The target was an ester cyclase from an Acidimicrobiia bacterium. Its binding site combined a helical surface, bearing charged, polar and methionine side chains, with loops rich in proline, glycine and hydrophobic residues.

Target sequence: MRGGSMSDLKALVRRVYDEVFNEGKVELIDELLAENFVEHEQMPGMPSDREAPKMYTQMARNAFPDFRMTVEEVLQDGNKVIVRGRSSGTHKGEFWGMPPTGNTFDIAFIDILEYDGDKMVGHWGVTDTAAMMEQLGGAAA

The starting design was an 83-residue minibinder: DLFGFRALMEKLGDYYLRAIFDPELNEVTLILLDVDTGDEVSLTAPSDISKEEFEEFVERAKERGVDPEEVRRVLRRFLEELR

Predicted structure:
């Protein structure tokens, strides 16, 4: 089976951003991510399995009703997909203990997604949280 | 640790109970979140949170079917460790 059975991993990855993060369809996580999925970006107070992206999605959408992850570049190397993009929102609710400020953020992110067939089994990511904190007004006057 | 804070997480029934301490503001944030529905209750207060505010949060958990004694146990442990 050629190209089609290797799956268009770029298209699968875009569904995670477009449908899960941007539309809140967290039920798709059980379809798109494997049961043995591991979140390698360990964060305090977050799970390390498929519950992690569900929790992040709900946290972000509760704190930023206009939360959006905009994909700018998608690269594939074998069973890994690299995504570069922007994360943005308006701070209307609590986020990681920060009360709402009404300010906006627009920051860079980079993700590496690992696949086993058509199911995501791993995620590494970085987000420009220093820029986010500054844009939301975390800096003292 | 991106914000220099302490946090906990524990799943209690259908909800995740989370608590976050911000040492710069000396504040705690208590959160109850259902990741499948997005239903959330949160409370931000000084780290010496009043009994009234604490019990209001516990009541919100009870209304959602979460065992209030488990909520108290987890959160008291977290708050005592902040000293």
């Amino acid at each position: 089976m050629r190209g089609g059975s290797m799956s268009d991993l770029k298209a699968l990855v875009r569904r995670v951003y477009d449908e899960v993060f941007n539309e809140g369809k967290v039920e798709l996580i059980d379809e798109l991510l494997a049961e043995n999925f591991v979140e390698h970006e360990q964060m305090p107070g977050m799970p390390s399995d498929r519950e992690a992206p569900k929790m992040y999605t709900q946290m972000a959408r509760n704190a930023f009703p206009d939360f959006r992850m905009t994909v700018e570049e998608v690269l594939q190397d074998g069973n890994k997909v690299i995504v570069r993009g922007r994360s943005s929102g308006t701070h209307k609710g609590e986020f990681w203990g920060m009360p709402p400020t009404g300010n906006t953020f627009d920051i860079a992110f980079i993700d590496i997604l690992e696949y086993d067939g058509d199911k995501m089994v791993g995620h590494w990511g970085v987000t420009d949280t220093a820029a986010m904190m500054e844009q939301l007004g975390g800096a003292a006057a | 640790d991106l914000f220099g804070f302490r946090a906990l997480m524990e799943k209690l029934g259908d909800y995740y109970l989370r608590a976050i301490f911000d040492p710069e503001l000396n504040e705690v944030t208590l959160i109850l979140l259902d990741v499948d529905t997005g239903d959330e209750v949160s409370l931000t207060a000084p780290s010496d949170i009043s009994k009234e505010e604490f019990e209001e949060f516990v009541e919100r958990a009870k209304e959602r079917g979460v065992d209030p004694e488990e909520v108290r146990r987890v959160l008291r442990r977290f708050l005592e460790e902040l000293r």

The binder met the site with four strands and nearby loops. Its A7 and M9 lay against the target's P44–P47 loop, while its Y16, R18, L33 and V35 covered the target helix running from E51 to M59. Binder residues F3, F5 and I20 gathered around the target's W96. Every structure and every effect on binding described here was computed, and none was measured.

Step 1 introduced F5M and D36E into two binder loops, and binding was predicted to improve. Like the aspartate before it, E36 formed a salt bridge with the target's K54, but the longer side chain also packed against that lysine, despite lying near the target's negative E51. M5 only grazed the target's W96, where F5 had packed. The binder also gave up the contacts of L2 with target T129, F3 with W96 and K11 with E51. A closer fit to K54 may have outweighed these losses, though neither mutation was tested alone. Both were carried forward in the current lead.

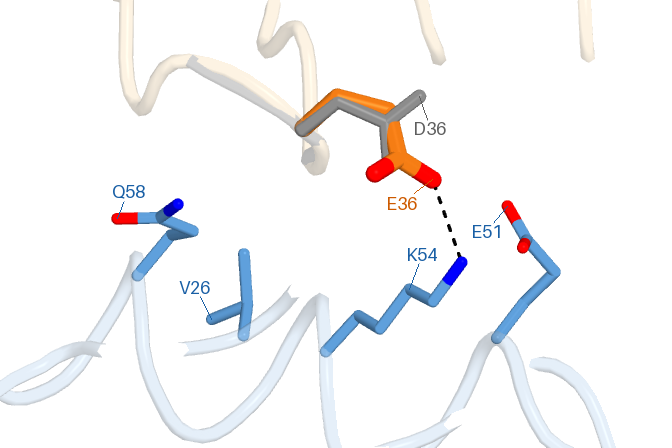
D36E beside target V26, E51, K54 and Q58, with the old side chain in gray, the new one in orange and target residues in blue. The close-ups each come from a single predicted structure, whose polar contacts are dashed; the text counts only contacts that most of the models share.

Step 2 paired K11Y on the first strand with I31K on the third. With these in place, the binder was predicted to fall far short of the current lead. K11 had lightly touched the target's E51, and I31 had rested against its E94. The variant could not be placed reliably on the target, so there were no new contacts to explain the drop, and the pair was discarded.

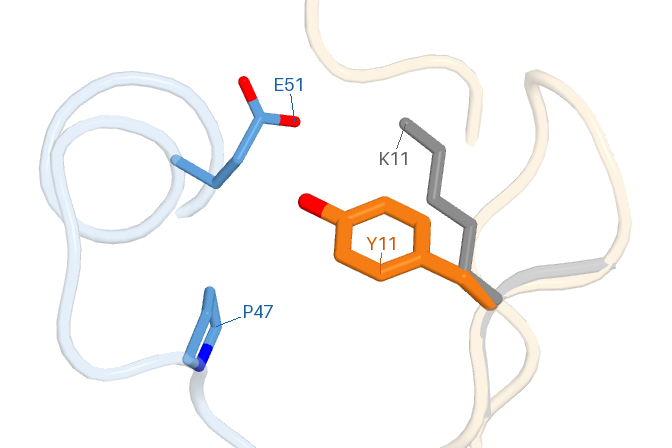
K11Y near target P47 and E51, with the variant overlaid on the earlier pose.

Step 3 checked I20Y and L33I in silico, and they looked like a large downgrade. I20, on the second strand, had packed against the target's W96, and L33, on the third, against its Q58. No dependable pose emerged. Tyrosine adds bulk and a hydroxyl, while isoleucine branches closer to the backbone than leucine, so either might have spoiled the fit.

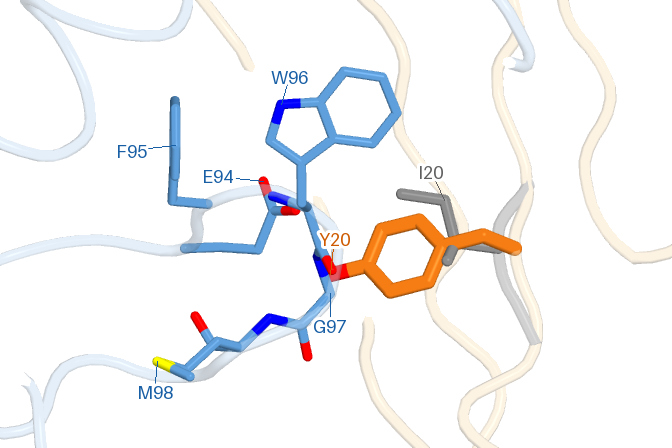
I20Y superimposed on the earlier pose, beside target residues E94 through M98.

Step 4 tried V35S and S42R. As long as these were included, the binder was expected to trail the current lead by a wide margin. In its loop, S35 kept valine's contacts with target K54, M55 and Q58 and added a hydrogen bond to E51. On the fourth strand, R42 turned a glancing contact with target E94 into a salt bridge. However, binder I20 came away from the target's W96, and T29 from E94. New polar bonds must pay for the water they displace, and here they may not have made up for the lost packing.

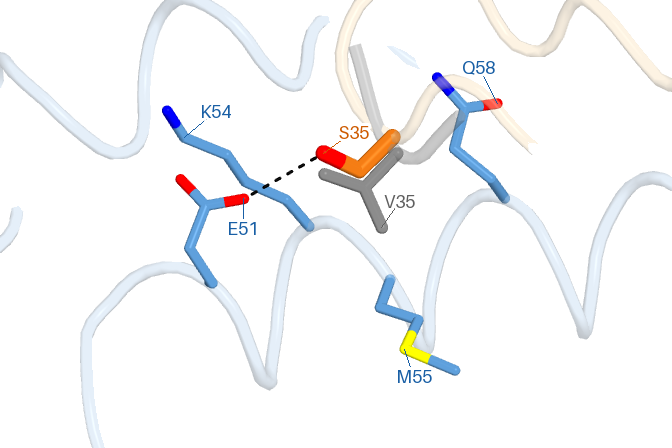
V35S among target E51, K54, M55 and Q58.

When step 5 introduced V35I and E36K, predicted binding weakened sharply. V35 had packed against target K54 and M55 and hydrogen-bonded to Q58 through its backbone, whereas I35 merely brushed Q58. K36 found no lasting partner, and binder Y16 and T29 lost some packing as well. Reversing the charge beside the target's K54 plausibly pushed this loop away, although the larger isoleucine could also have contributed.

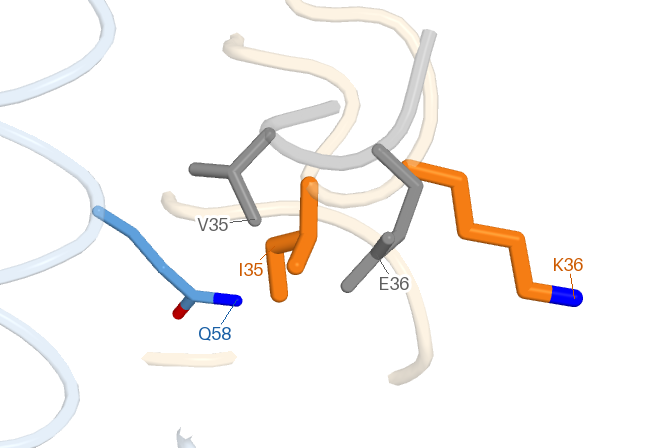
V35I and E36K near target Q58, with the old binder overlaid on the new pose.

With I20W and V35W in place in step 6, the modelled binder appeared far weaker than the current lead. Compact side chains had suited both spots, with I20 against target W96 and V35 against K54 and M55. Two indole rings may simply have been too large, but the prediction gave no trustworthy arrangement in which to check.

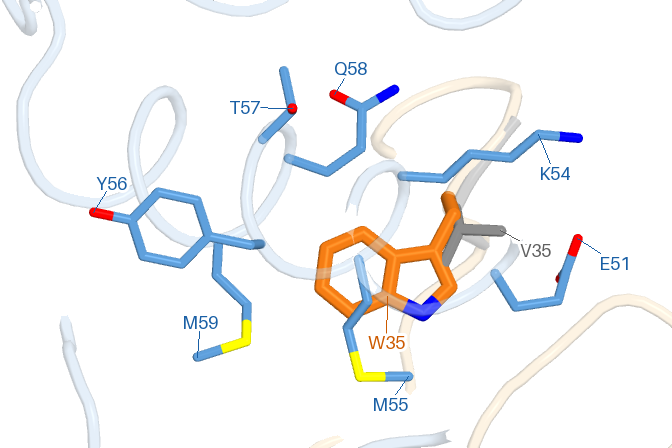
V35W laid onto the earlier pose, beside target E51 and K54 through M59.

Step 7 evaluated R18K and E36K, which computed as a severe downgrade. R18, on the second strand, had lain across the target's M55 and M59, and E36 had paired with its K54. Lysine retains arginine's charge but lacks its flat guanidinium group, while E36K again put a positive charge where the target offered another. Without a reliable pose, both remained only possible causes.

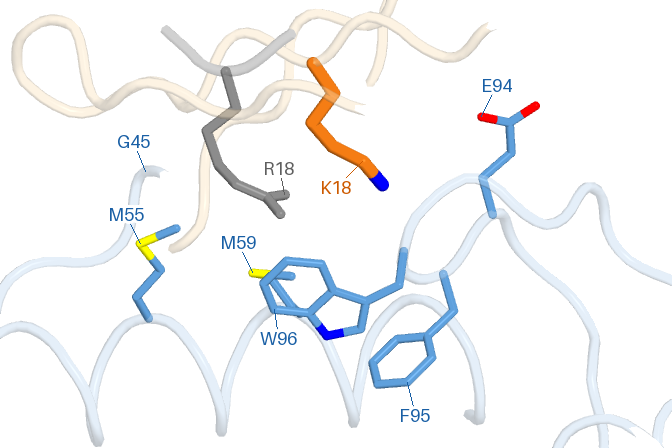
R18K with target G45, M55, M59 and E94 through W96.

Step 8 brought in L2F and L8F. Provided both were included, the binder was expected to outbind the current lead. L2, in the N-terminal loop, had lacked a steady contact, but F2 packed against the target's M43 and W96, both good partners for an aromatic ring. F8, on the first strand, skimmed target G45 just as leucine had. The salt bridge between binder K11 and target E51 also returned. The contacts pointed toward F2, although the step did not isolate it. Both mutations joined F5M and D36E in the current lead.

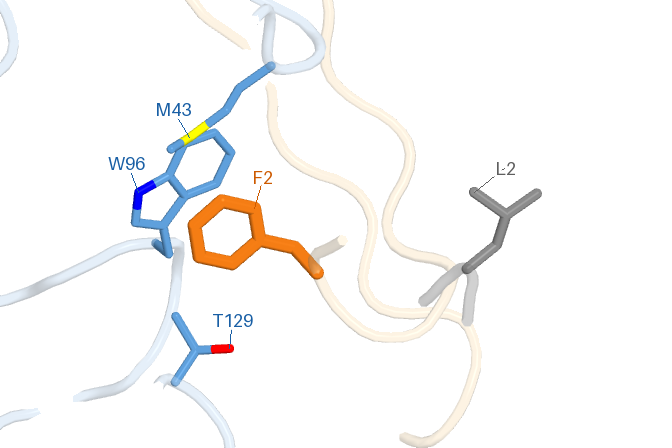
L2F beside target M43, W96 and T129, with the old binder superimposed on the new pose.

Once F2W and I20M were introduced in step 9, binding was predicted to weaken. W2 still met the target's M43, but it lay against P44 and T129 instead of W96. M20 kept isoleucine's contact with target W96, while binder K11 lost its salt bridge. The larger ring at position 2 seemed to have settled in a less useful place, though a more flexible side chain at position 20 could also have carried a cost.

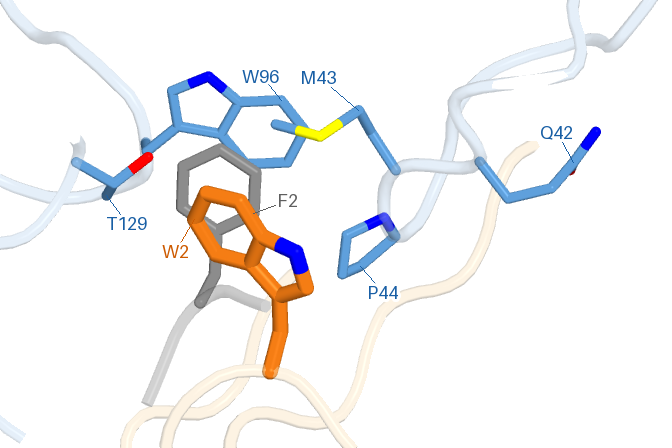
F2W among target Q42, M43, P44, W96 and T129.

With M9H and V35P in place in step 10, the binder was computed to lag well behind the current lead. Both new residues kept their predecessors' partners: H9 touched target G45, M46 and P47, and P35 touched K54, M55 and Q58. Nearby, binder Y16 and L33 gained packing, but Y16 lost its hydrogen bond to target E51, and I31 left E94. The contacts explained so large a drop poorly. Histidine's polarity or proline's rigid backbone may have been the hidden cost.

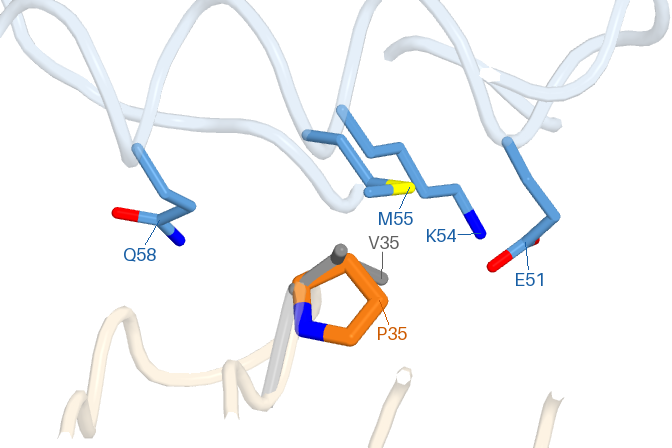
V35P beside target E51, K54, M55 and Q58.

Step 11 checked M9H with R18M in silico, and the result looked much worse than the current lead. H9 no longer reached the target's M46. M18 packed against target G45 and M55, but lost arginine's contact with M59 and its hydrogen bond to the G45 backbone, which a methionine side chain cannot donate. Binder L33 gained packing and T44 bonded to target E94, yet K11 lost its salt bridge, and T29 and I31 parted from E94. A poorer fit to the target's G45 loop was a plausible cause.

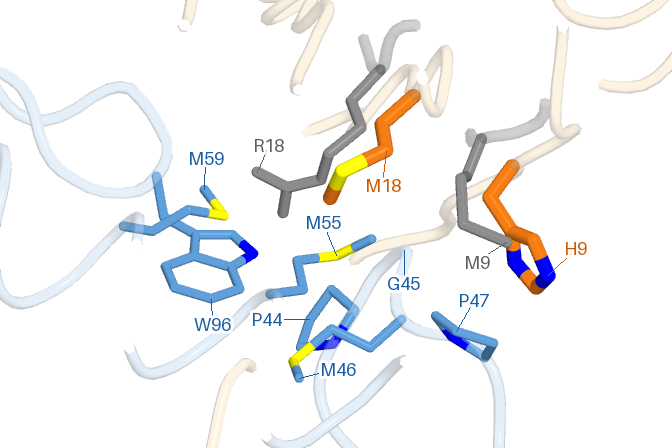
R18M and M9H with target P44 through P47, M55, M59 and W96.

Step 12 combined E36S and E40M. As long as it carried them, the binder was expected to underperform the current lead. S36 gave up the salt bridge to target K54 and only grazed V26 and Q58. On the fourth strand, M40 packed against target N62, where glutamate had made a hydrogen bond. Binder G38 lost its backbone bond to N62, and K11 and I31 lost their contacts too. Removing the like charges near target E51 and E94 apparently did not repay these losses.

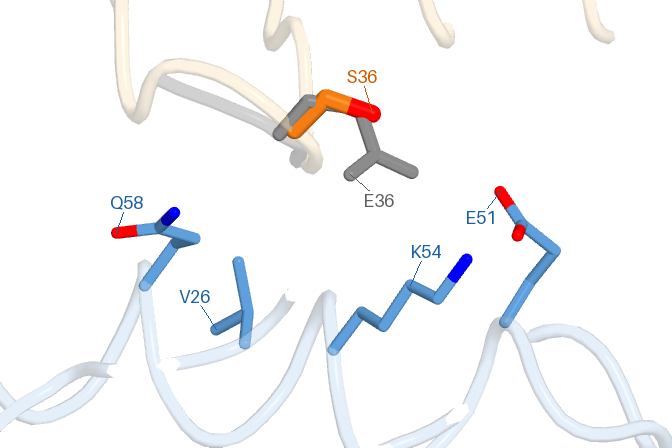
E36S near target V26, E51, K54 and Q58.

When Y16D and V35M were introduced in step 13, modelled binding fell steeply. Y16, on the second strand, had hydrogen-bonded to the target's E51 and packed against both E51 and M55, on the same helix that V35 touched. The variant had no credible pose. Aspartate would remove the ring and bring a negative charge toward E51, a likely penalty that could not be separated from the effect of V35M.

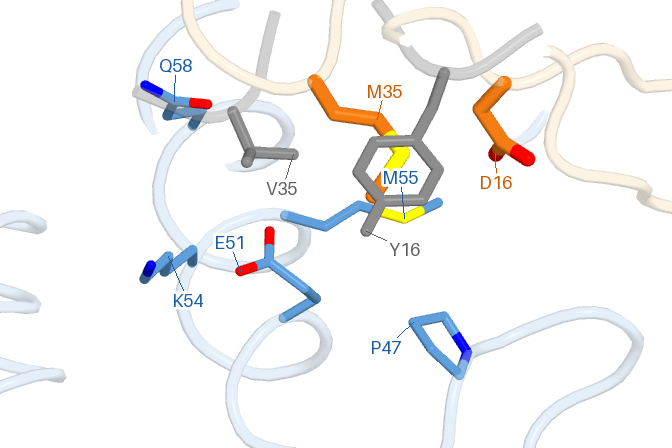
V35M and Y16D with target P47, E51, K54, M55 and Q58.

With M9F and T37H in place in step 14, the binder appeared weaker than the current lead in the prediction. F9 covered the same target residues as methionine, G45 through P47, and H37 in the binder's loop touched target Q58 as lightly as threonine had. The unchanged contacts left the decline unexplained.

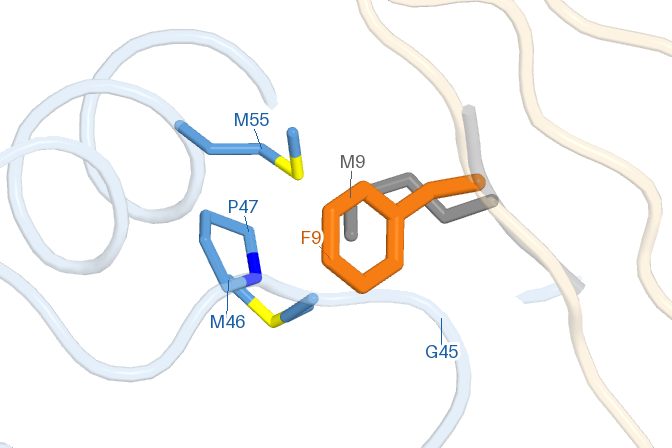
M9F beside target G45, M46, P47 and M55.

Step 15 tested L33Q and E36Q computationally, and they looked like a major downgrade. Q33 stayed against the target's Q58 and added a hydrogen bond to its backbone. Q36 made a backbone hydrogen bond to Q58 but let go of K54. Among other shifts, binder R18 traded its bond to target G45 for a salt bridge with E94, and Y16 and T29 lost some packing. Because glutamine is nearly the shape of glutamate, the result suggested that charge mattered at position 36, though L33Q may have shared the blame.

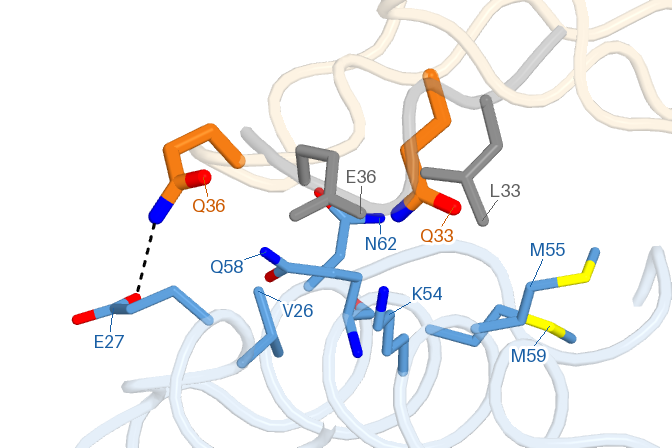
E36Q and L33Q among target V26, K54, M55, Q58, M59 and N62.

Step 16 paired T37H with E40L. While these were included, the binder was predicted to bind far less well than the current lead. H37 again made only faint contact with target Q58. L40 packed against target N62, but the hydrogen bonds to it from binder positions 38 and 40 disappeared, as did K11's salt bridge. New packing of binder F3 on target T129 and S42 on E94 seemed not to compensate.

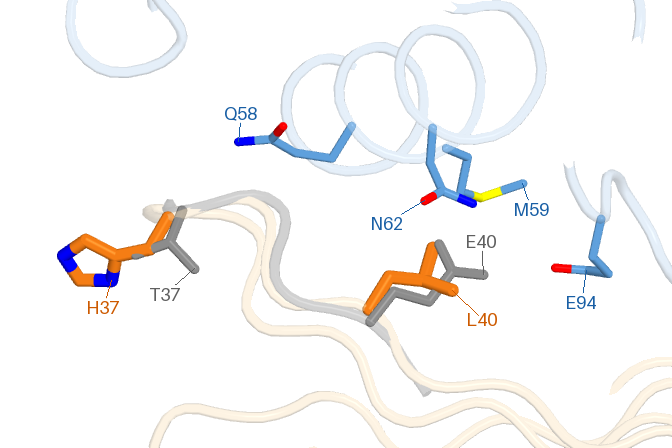
E40L and T37H near target Q58, M59, N62 and E94.

Step 17 introduced A7V with E40L, and binding was predicted to weaken. On the first strand, V7 extended alanine's contact with target P44 to G45 and W96. L40 once more replaced a hydrogen bond to target N62 with packing, and binder G38 lost its bond too. Every hydrophobic replacement at position 40 showed this pattern, suggesting that the N62 amide preferred polar partners. Neither mutation was kept, and the effect of A7V alone remained unknown.

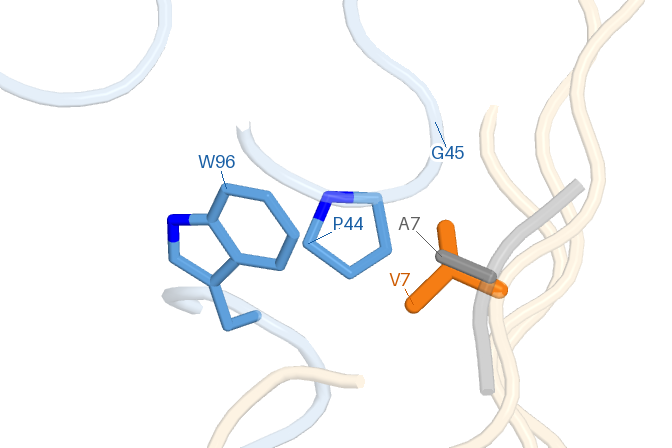
A7V beside target P44, G45 and W96.

The best design overall was the one from step 8, carrying L2F, F5M, L8F and D36E. It was predicted to bind better than the starting design, and its interface was modelled with confidence.

Final sequence: DFFGMRAFMEKLGDYYLRAIFDPELNEVTLILLDVETGDEVSLTAPSDISKEEFEEFVERAKERGVDPEEVRRVLRRFLEELR

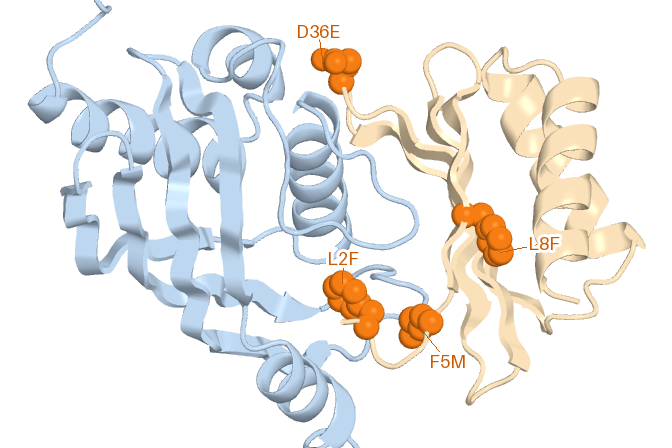
The whole final complex, with the target in pale blue, the binder in pale orange and the side chains changed by L2F, F5M, L8F and D36E as orange spheres.

Against the target's loops, the predictions favored hydrophobic side chains of fitting size: binder F2 against M43 and W96, I20 against W96, and A7 and M9 along P44–P47. Binder F3 on target M133, and T29 and I31 on E94, rounded out the packing. Along the target's E51–N62 helical stretch, they favored nonpolar L33 and compact V35 among well-matched polar groups. These were binder K11 and Y16 for E51, a glutamate at 36 for K54, and E40 with the G38 backbone for N62. Binder R18 linked the two regions, lying over the target's methionines and bonding to the G45 backbone.

The predictions disfavored designs that removed the negative charge at binder position 36, made position 40 hydrophobic, put large rings at position 20, or replaced M9, Y16, R18 or V35. Since mutations always came in pairs, these preferences were inferences, best supported where several substitutions agreed. Throughout, the predictions favored added packing that left the bonds to the target's K54 and N62 intact, and new polar bonds did not rescue designs that had lost established contacts.